Engineer: The target is a bacterial DUF4365 domain-containing protein: MFDYGIDGEVEFRDNSGQPSGRKIYVQLKSGNSYLRTRRSDGREIFDVKHERHLEYWLSQPVDVFLVIRQTDERTGEQTIRWMNVTSYLKNRSDKQSRQIVFDGEPLTMKAVWTLRDDYFPRRSSS

The starting nanobody, numbered sequentially along its chain, is: QVQLQESGGGLVQAGGSLRLSCAASGRTSGIYAMAWFRQTPGKEREFVAAIDWSSGKTLYADSVKGRLTISRGNAKNTVSLQMNVLKPDDTAVYYCAALRLESILSLDYWGQGTQVTVSS

Here is the predicted structure of the unmutated complex.
């Protein structure tokens, strides 16, 4: 079974509601087993089993976001967090590590709106 | 494909109230959040309020906290924004938005907006 590490893409809409042609790629992981707590510092870790998945993400023409959906087993409440993994991999000091320190933010309307502005900034030229 | 339709805008005197409504139609399965934003001419859209569909938890911008209330509407796939003690600074086009995580076509969906005008 091949898993290339991209589940889909998100295309942002412009202010008229039309497709903008500007995209990000998404890898979605749904489940409570994708993140572990590292004992040394308490950080959440996403383990990548094969170096080729890191290389595949870095080779994409647009940024890849890792999206983790977790469900509280007691309440049924879902938490969806996301992280620009392309930027993380490019900026980290240990380029060889297959551990991703997951510092994902909640995937809220405010976060999506901020990302749209940051990734595809609207020019305020008159 | 998700379509959002706002209603309830209009002209109101300062100190008054309005209730905005937004109905989602089309492929509404997978919607996990809905929100209100507002925009005045020449300024960026600003966040007003959001509601998480699974938990019902709400989030508000500091400028509207205590005056505006987001809630699920009475009709299926609707949200409402109750706006109380309105100020001239609340004058804006109010946009409904939804987040849907189901397919690769789009994450965010937006309505066409409804004008709210608060006169002094």
């Amino acid at each position: 079974m091949f898993d290339y590490g991209i589940d889909g893409e998100v295309e942002f809409r412009d202010n008229s509601g039309q497709p903008s042609g500007r995209k990000i790629y998404v890898q979605l992981k749904s489940g409570n087993s994708y993140l572990r707590t590292r004992r040394s510092d308490g950080r959440e870790i996403f383990d990548v089993k094969h170096e080729r998945h890191l290389e595949y993400w870095l080779s994409q023409p647009v940024d890849v976001f890792l999206v983790i959906r977790q469900t509280d087993e007691r309440t049924g409440e879902q938490t969806i967090r996301w992280m620009n993994v392309t930027s993380y991999l490019k900026n980290r000091s240990d380029k060889q590590s297959r551990q991703i320190v997951f510092d994902g933010e909640p995937l809220t309307m405010k976060a999506v709106w901020t990302l749209r502005d940051d990734y595809f900034p609207r020019r305020s030229s008159s | 494909q998700v379509q959002l339709q706002e209603s309830g805008g209009g002209l109101v005197q300062a100190g008054g109230s309005l209730r905005l409504s937004c109905a989602a139609s089309g492929r509404t399965s997978g919607i996990y959040a809905m929100a209100w934003f507002r925009q005045t001419p020449g300024k960026e859209r600003e966040f007003v309020a959001a509601i998480d569909w699974s938990s019902g938890k709400t989030l508000y911008a500091d400028s509207v906290k205590g005056r505006l209330t987001i809630s699920r509407g009475n009709a299926k796939n609707t949200v409402s924004l109750q706006m109380n003690v309105l100020k001239p600074d609340d004058t804006a086009v109010y946009y409904c938005a939804a987040l849907r995580l189901e397919s690769i076509l789009s994450l965010d969906y937006w309505g066409q907006g409804t004008q709210v005008t608060v006169s002094s």

Analyst: All structures and binding outcomes here are computed by a model rather than measured.

Engineer: Could you help me understand how L99T with L107Y affects recognition of the target?

Analyst: Predicted recognition suffers. Both leucines sit in the binder's CDR3, L99 against target M109 and V112, and L107 against target V10 and V112. The variant has no reliable pose, so I can only infer that smaller, more polar threonine or bulkier tyrosine fits this greasy patch poorly.

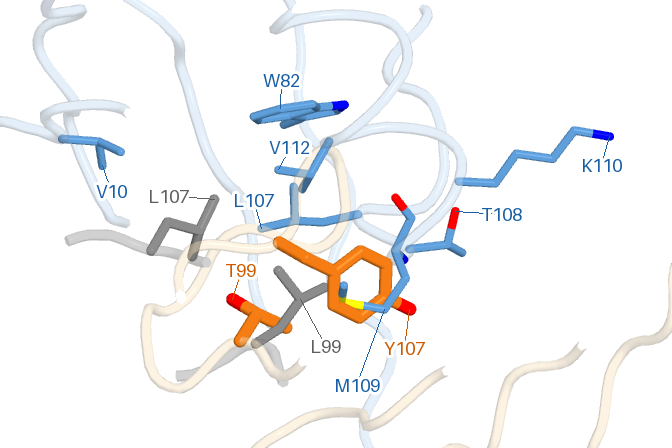
L99T and L107Y overlaid on the earlier pose near target V10, M109 and V112, with old side chains gray, new ones orange and target residues blue. The close-ups each come from a single predicted structure, whose polar contacts are dashed; the text counts only contacts that most of the models share.

Engineer: If the S55D, Y109S variant were built, would it beat the working design at binding?

Analyst: Probably not; it is predicted to fall short. Binder S55, in CDR2, has no steady contact, and Y109, in CDR3, only grazes target R13. Aspartate might repel nearby target E77, but the variant's placement is uncertain and the contacts don't explain the loss.

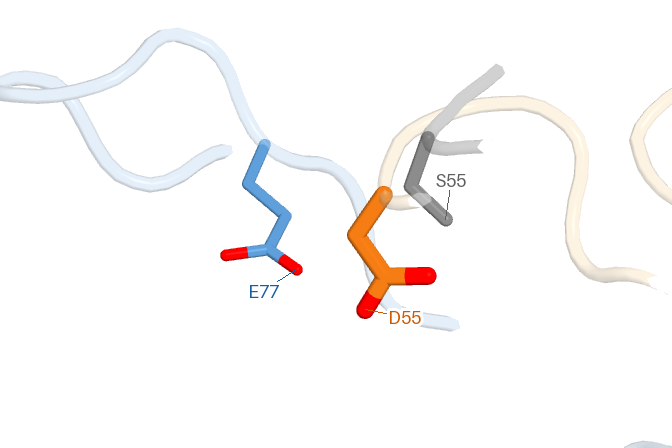
S55D shown with target E77.

Engineer: Does the Y32S, L105Y variant hold onto the target as well as the working design?

Analyst: No, it is expected to hold on less well. In CDR1, binder Y32 rests against target I80 and hydrogen-bonds to the backbone of target L107, while CDR3's L105 just brushes target E9. Serine may be too short to replace the ring, though no dependable pose emerges to show which change matters.

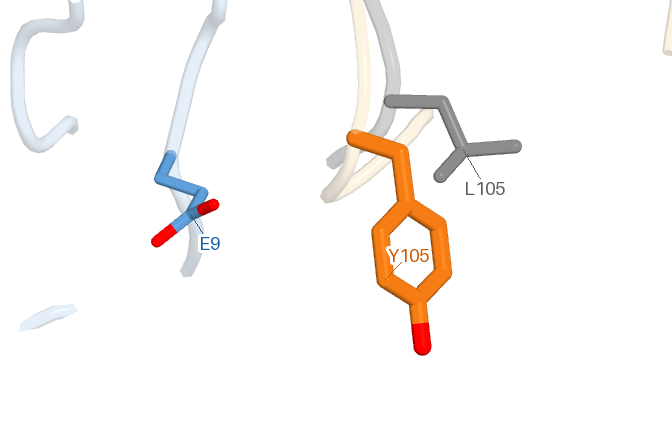
L105Y shown with target E9.

Engineer: Do L101M and I104R give better affinity than the working design has?

Analyst: No, poorer predicted affinity. In the binder's CDR3, L101 lies against target L28 and I80, and I104 against target G8. Methionine is greasy but more flexible, and arginine brings a long, charged chain to a close contact. Either could cost something; the model cannot place the variant confidently.

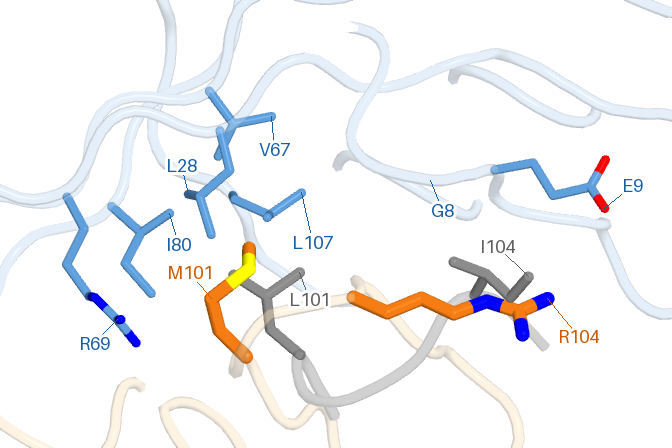
L101M and I104R among target G8, E9, L28 and I80.

Engineer: Is the A98M, L105Y variant a stronger or weaker binder than the working design?

Analyst: Weaker, by prediction. These CDR3 residues touch the target only lightly, A98 at M109 and L105 at E9. Both replacements are larger and might crowd the loop, but the new contacts are unresolved and the old ones offer little explanation.

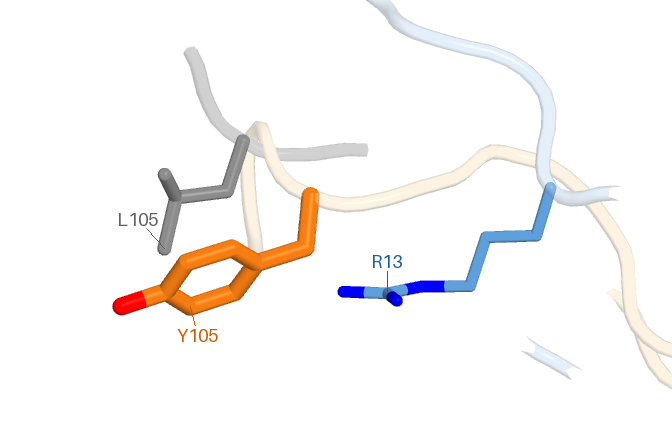
L105Y shown with target R13.

Engineer: For binding, is A35F with L99D an improvement or a regression in this step?

Analyst: A predicted regression. Binder A35, in CDR1, sits against target M109, as does L99, which also reaches target V112. Phenylalanine needs much more room than alanine, and burying aspartate among hydrophobic groups is usually costly. Without a trustworthy pose, both remain possible causes.

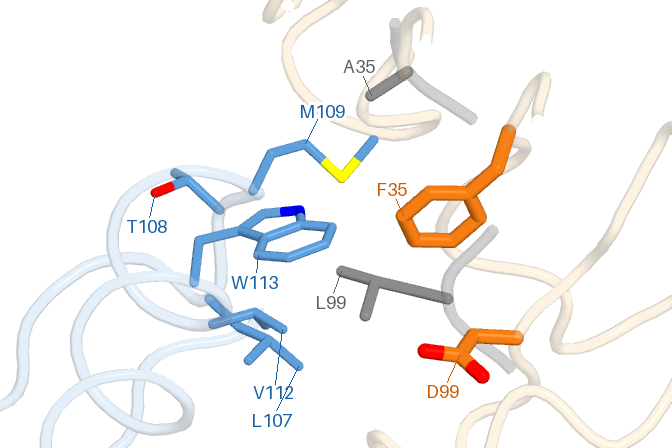
A35F and L99D near target M109, V112 and W113.

Engineer: What do Y32H and I104V do to recognition of the target?

Analyst: Predicted recognition improves, and both changes enter the working design. Binder H32 does what tyrosine did, lying against target I80 and hydrogen-bonding to the target's L107 backbone, so another ring with a polar group seems acceptable. The shorter V104 only skims target D7 and G8, where isoleucine pressed on G8. Trimming it may let CDR3 settle differently, but these contacts don't clearly explain the gain or assign the credit.

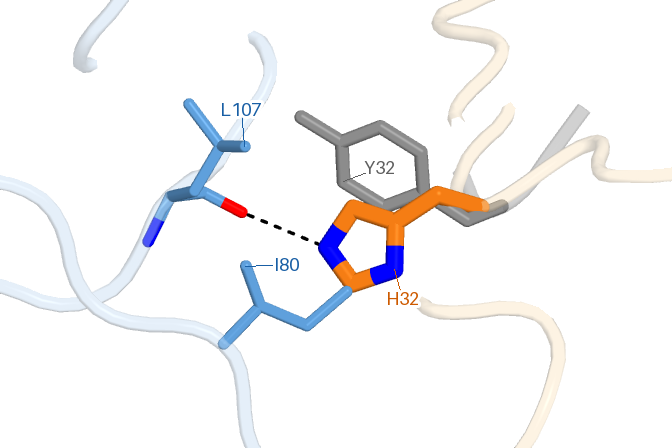
Y32H beside target I80 and L107.

Engineer: Suppose L99S and L105Y were built into that design. Would the variant bind better?

Analyst: Probably not; it is predicted to fall far short. Binder L105 now nestles against target V10 and V26, while L99 still covers target M109 and V112. Serine would give up hydrophobic surface, and tyrosine may be awkward between the valines. That is inference, since the variant finds no convincing pose.

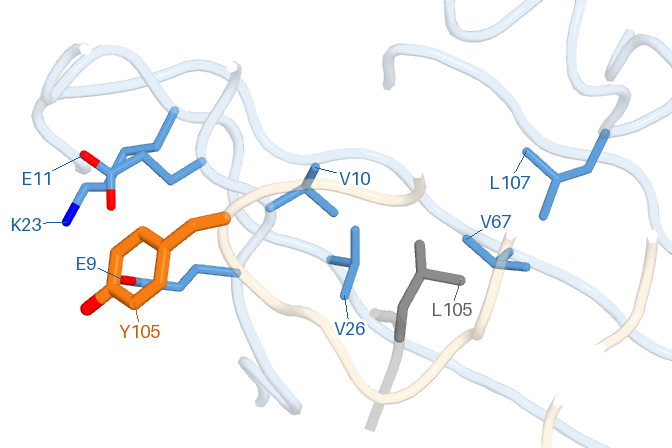
L105Y overlaid on the earlier pose near target V10 and V26.

Engineer: With L105G and D108G, does the binder hold on as well as the working design?

Analyst: No, its modelled hold is much weaker. Binder L105 contacts target V10 and V26, and D108, also in CDR3, leans on target R13 and hydrogen-bonds to its backbone. The new arrangement is uncertain, but glycines remove both side chains and could leave the loop floppier.

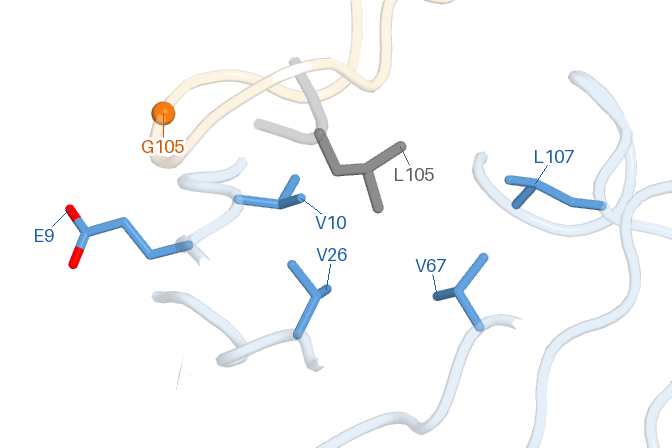
L105G overlaid on the earlier pose near target V10, V26 and V67.

Engineer: Does A50I with L105Y raise affinity above the working design's?

Analyst: No, computed affinity is far poorer, with no reliable pose. Binder A50, in CDR2, touches target M109, where isoleucine might not have room, and L105Y again replaces the leucine against target V10 and V26. Every variant so far containing L105Y has fared worse, though always with a companion change that could be responsible.

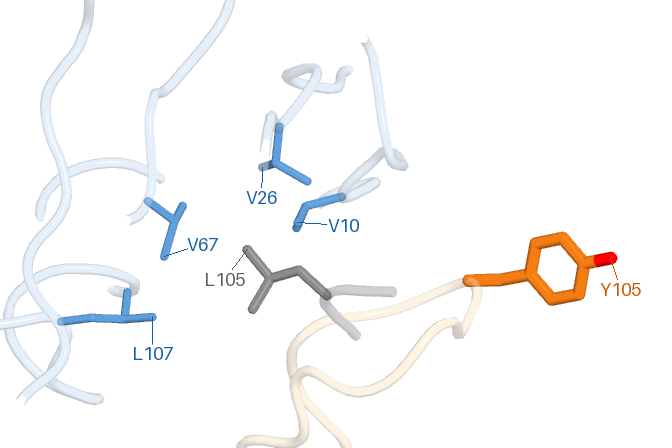
L105Y overlaid on the earlier pose beside target V10, V26, V67 and L107.

Engineer: Is the H32M, S55R, V104A variant stronger or weaker than the working design?

Analyst: Much weaker in the prediction. Methionine lacks the ring and polar group that binder H32 presents to target I80 and the target's L107 backbone. S55 has no stable partner to lose, and V104 only skims target D7 and G8. Position 32 is therefore a plausible cause, but the variant's contacts cannot be established.

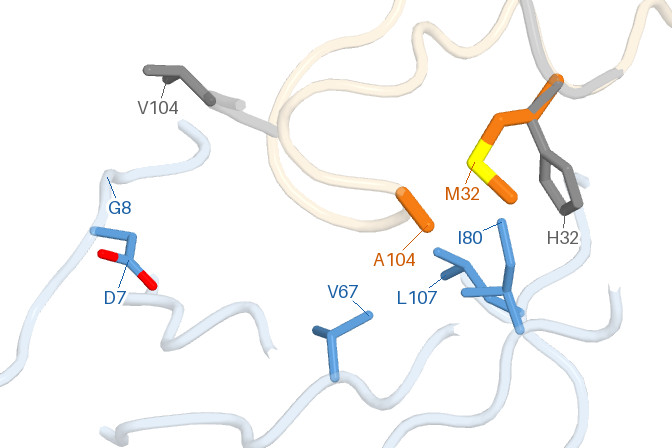
H32M and V104A overlaid on the earlier pose near target D7, G8, I80 and L107.

Engineer: Is a step to A35P and L59R an improvement or a regression for binding?

Analyst: A large predicted regression. Binder A35 meets target M109, whereas L59, in CDR2, makes no lasting contact. Proline removes a backbone hydrogen-bond donor and could distort the strand carrying position 35. With the pose unresolved, I cannot separate that from the added charge of arginine.

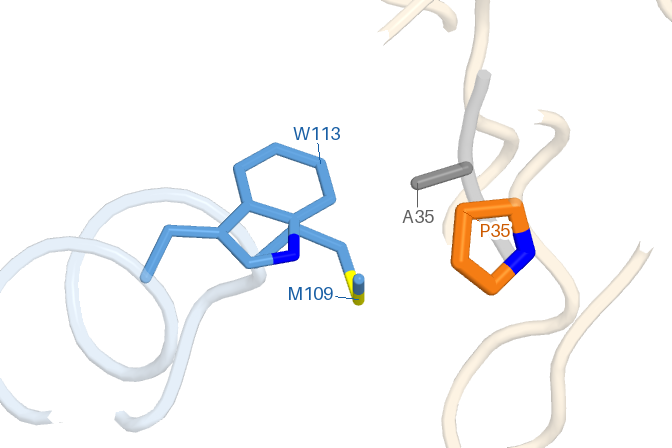
A35P beside target M109 and W113.

Engineer: How is recognition affected by H32K together with L107I?

Analyst: Predicted recognition suffers greatly. Lysine puts a flexible, charged chain where the binder's H32 ring meets target I80. Isoleucine keeps binder position 107 hydrophobic but branches closer to the backbone, which could alter its fit against target V10 and V112. No firm pose is available to check either idea.

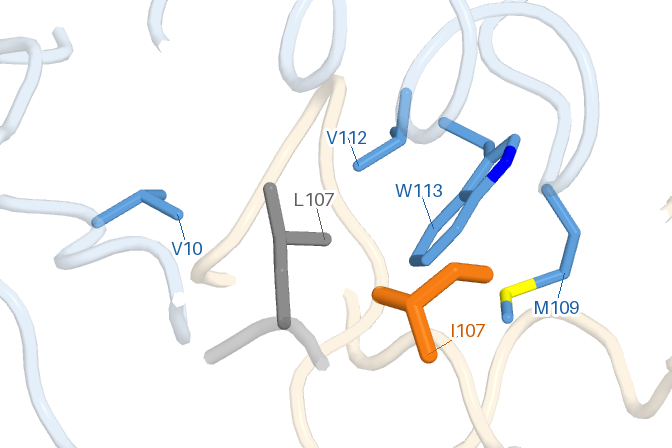
L107I overlaid on the earlier pose near target V10 and V112.

Engineer: Would an S55Y, L99F variant, if built, outdo the working design at binding?

Analyst: Probably not; the prediction puts it behind. Binder S55 has no regular contact, while L99 lies on target M109 and V112. Phenylalanine preserves the greasy character, so shape may matter at 99 as well. However, the variant's placement is doubtful, and the bulky tyrosine could equally be the cause.

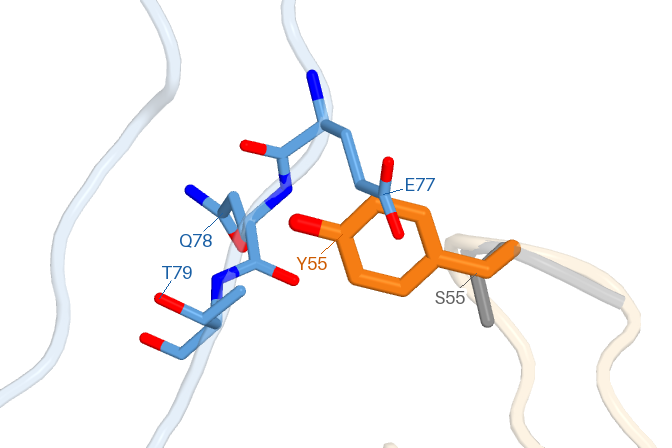
S55Y overlaid on the earlier pose near target E77, Q78 and T79.

Engineer: Does the H32Y, A33E, L101W variant hold onto the target as well as the working design?

Analyst: Yes, and it is predicted to hold on far better, so all three changes are kept. Binder L101 reached target L28 and I80; tryptophan retains those and extends to target K29, V67 and R69. Its broad ring seems suited to both hydrophobic residues and the long carbon stems of lysine and arginine.

In CDR1, A33 only grazed target M109, whereas E33 rests on target T108 and hydrogen-bonds to the M109 backbone. The restored Y32 keeps histidine's contacts and also packs against target L107.

Elsewhere, the backbone of binder R45 gains a hydrogen bond to target W113, and binder S54 meets target E77 and bonds to the Q78 backbone. Binder L99 loses target V112, and L105 loses target V26. The interface appears to readjust, and no single change can take the credit.

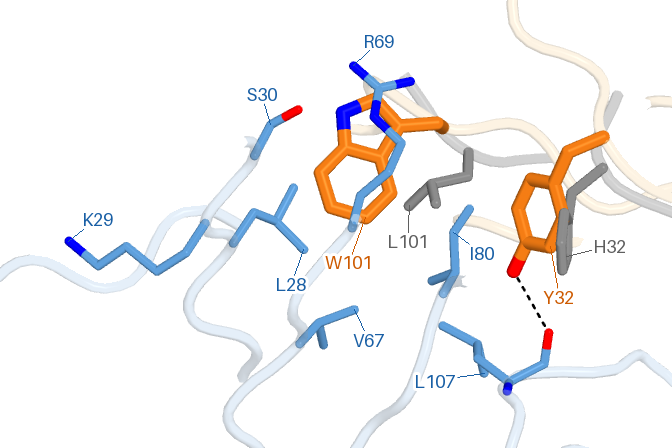
L101W and H32Y among target L28, K29, V67, R69, I80 and L107.

Engineer: Do L59I and D108N give better affinity than this working design has?

Analyst: Yes, better predicted affinity, and both are carried forward. Binder D108 now lies against target M109; asparagine keeps that contact and adds a hydrogen bond to the target's E11 backbone. Its neutral amide can donate hydrogen bonds, unlike charged aspartate, and may sit more comfortably near an acidic strand.

Binder L107 also gains a backbone-to-backbone bond with target E9 and packs against target V26. Meanwhile, L59's faint touch on target K110 disappears with isoleucine. The contacts point toward N108, but the two changes are not separated.

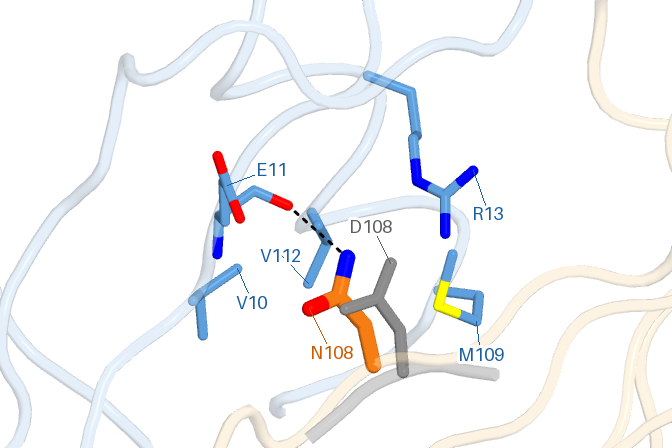
D108N near target V10, E11, R13 and M109.

Engineer: Which design comes out best overall?

Analyst: This one, carrying A33E, L59I, L101W, I104V and D108N. It has a confidently modelled interface and is predicted to bind far better than the start. Its sequence is: QVQLQESGGGLVQAGGSLRLSCAASGRTSGIYEMAWFRQTPGKEREFVAAIDWSSGKTIYADSVKGRLTISRGNAKNTVSLQMNVLKPDDTAVYYCAALRWESVLSLNYWGQGTQVTVSS

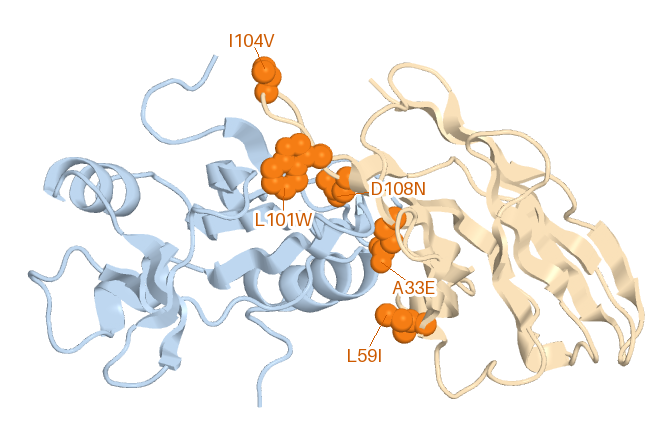
The final complex, with the target pale blue, the binder pale orange and side chains that differ from the start as orange spheres.

Engineer: What does this target want from a binder?

Analyst: The predictions favor hydrophobic cover for the target helix bearing M109 and W113. Binder F37 and W110 in the framework contact both, while small A35 and A97 and aliphatic L99 surround M109. Nearby, they favor a hydrogen-bond acceptor such as E33 for the target's M109 backbone.

Around target L28, V67, R69 and I80, they favor a broad aromatic like W101, alongside a hydrogen-bonding ring, tyrosine or histidine, at binder position 32. Along the target strand from D7 to E11, the favored arrangement is backbone pairing through binder V104 and L107, with a neutral amide at 108.

The predictions argue against replacing binder leucines 99, 105 and 107, removing the ring at 32, adding bulk at 35, 50 or 98, and putting proline at 35 or glycines at 105 and 108. Those cautions are tentative, because each comes from combined changes in variants without a dependable pose.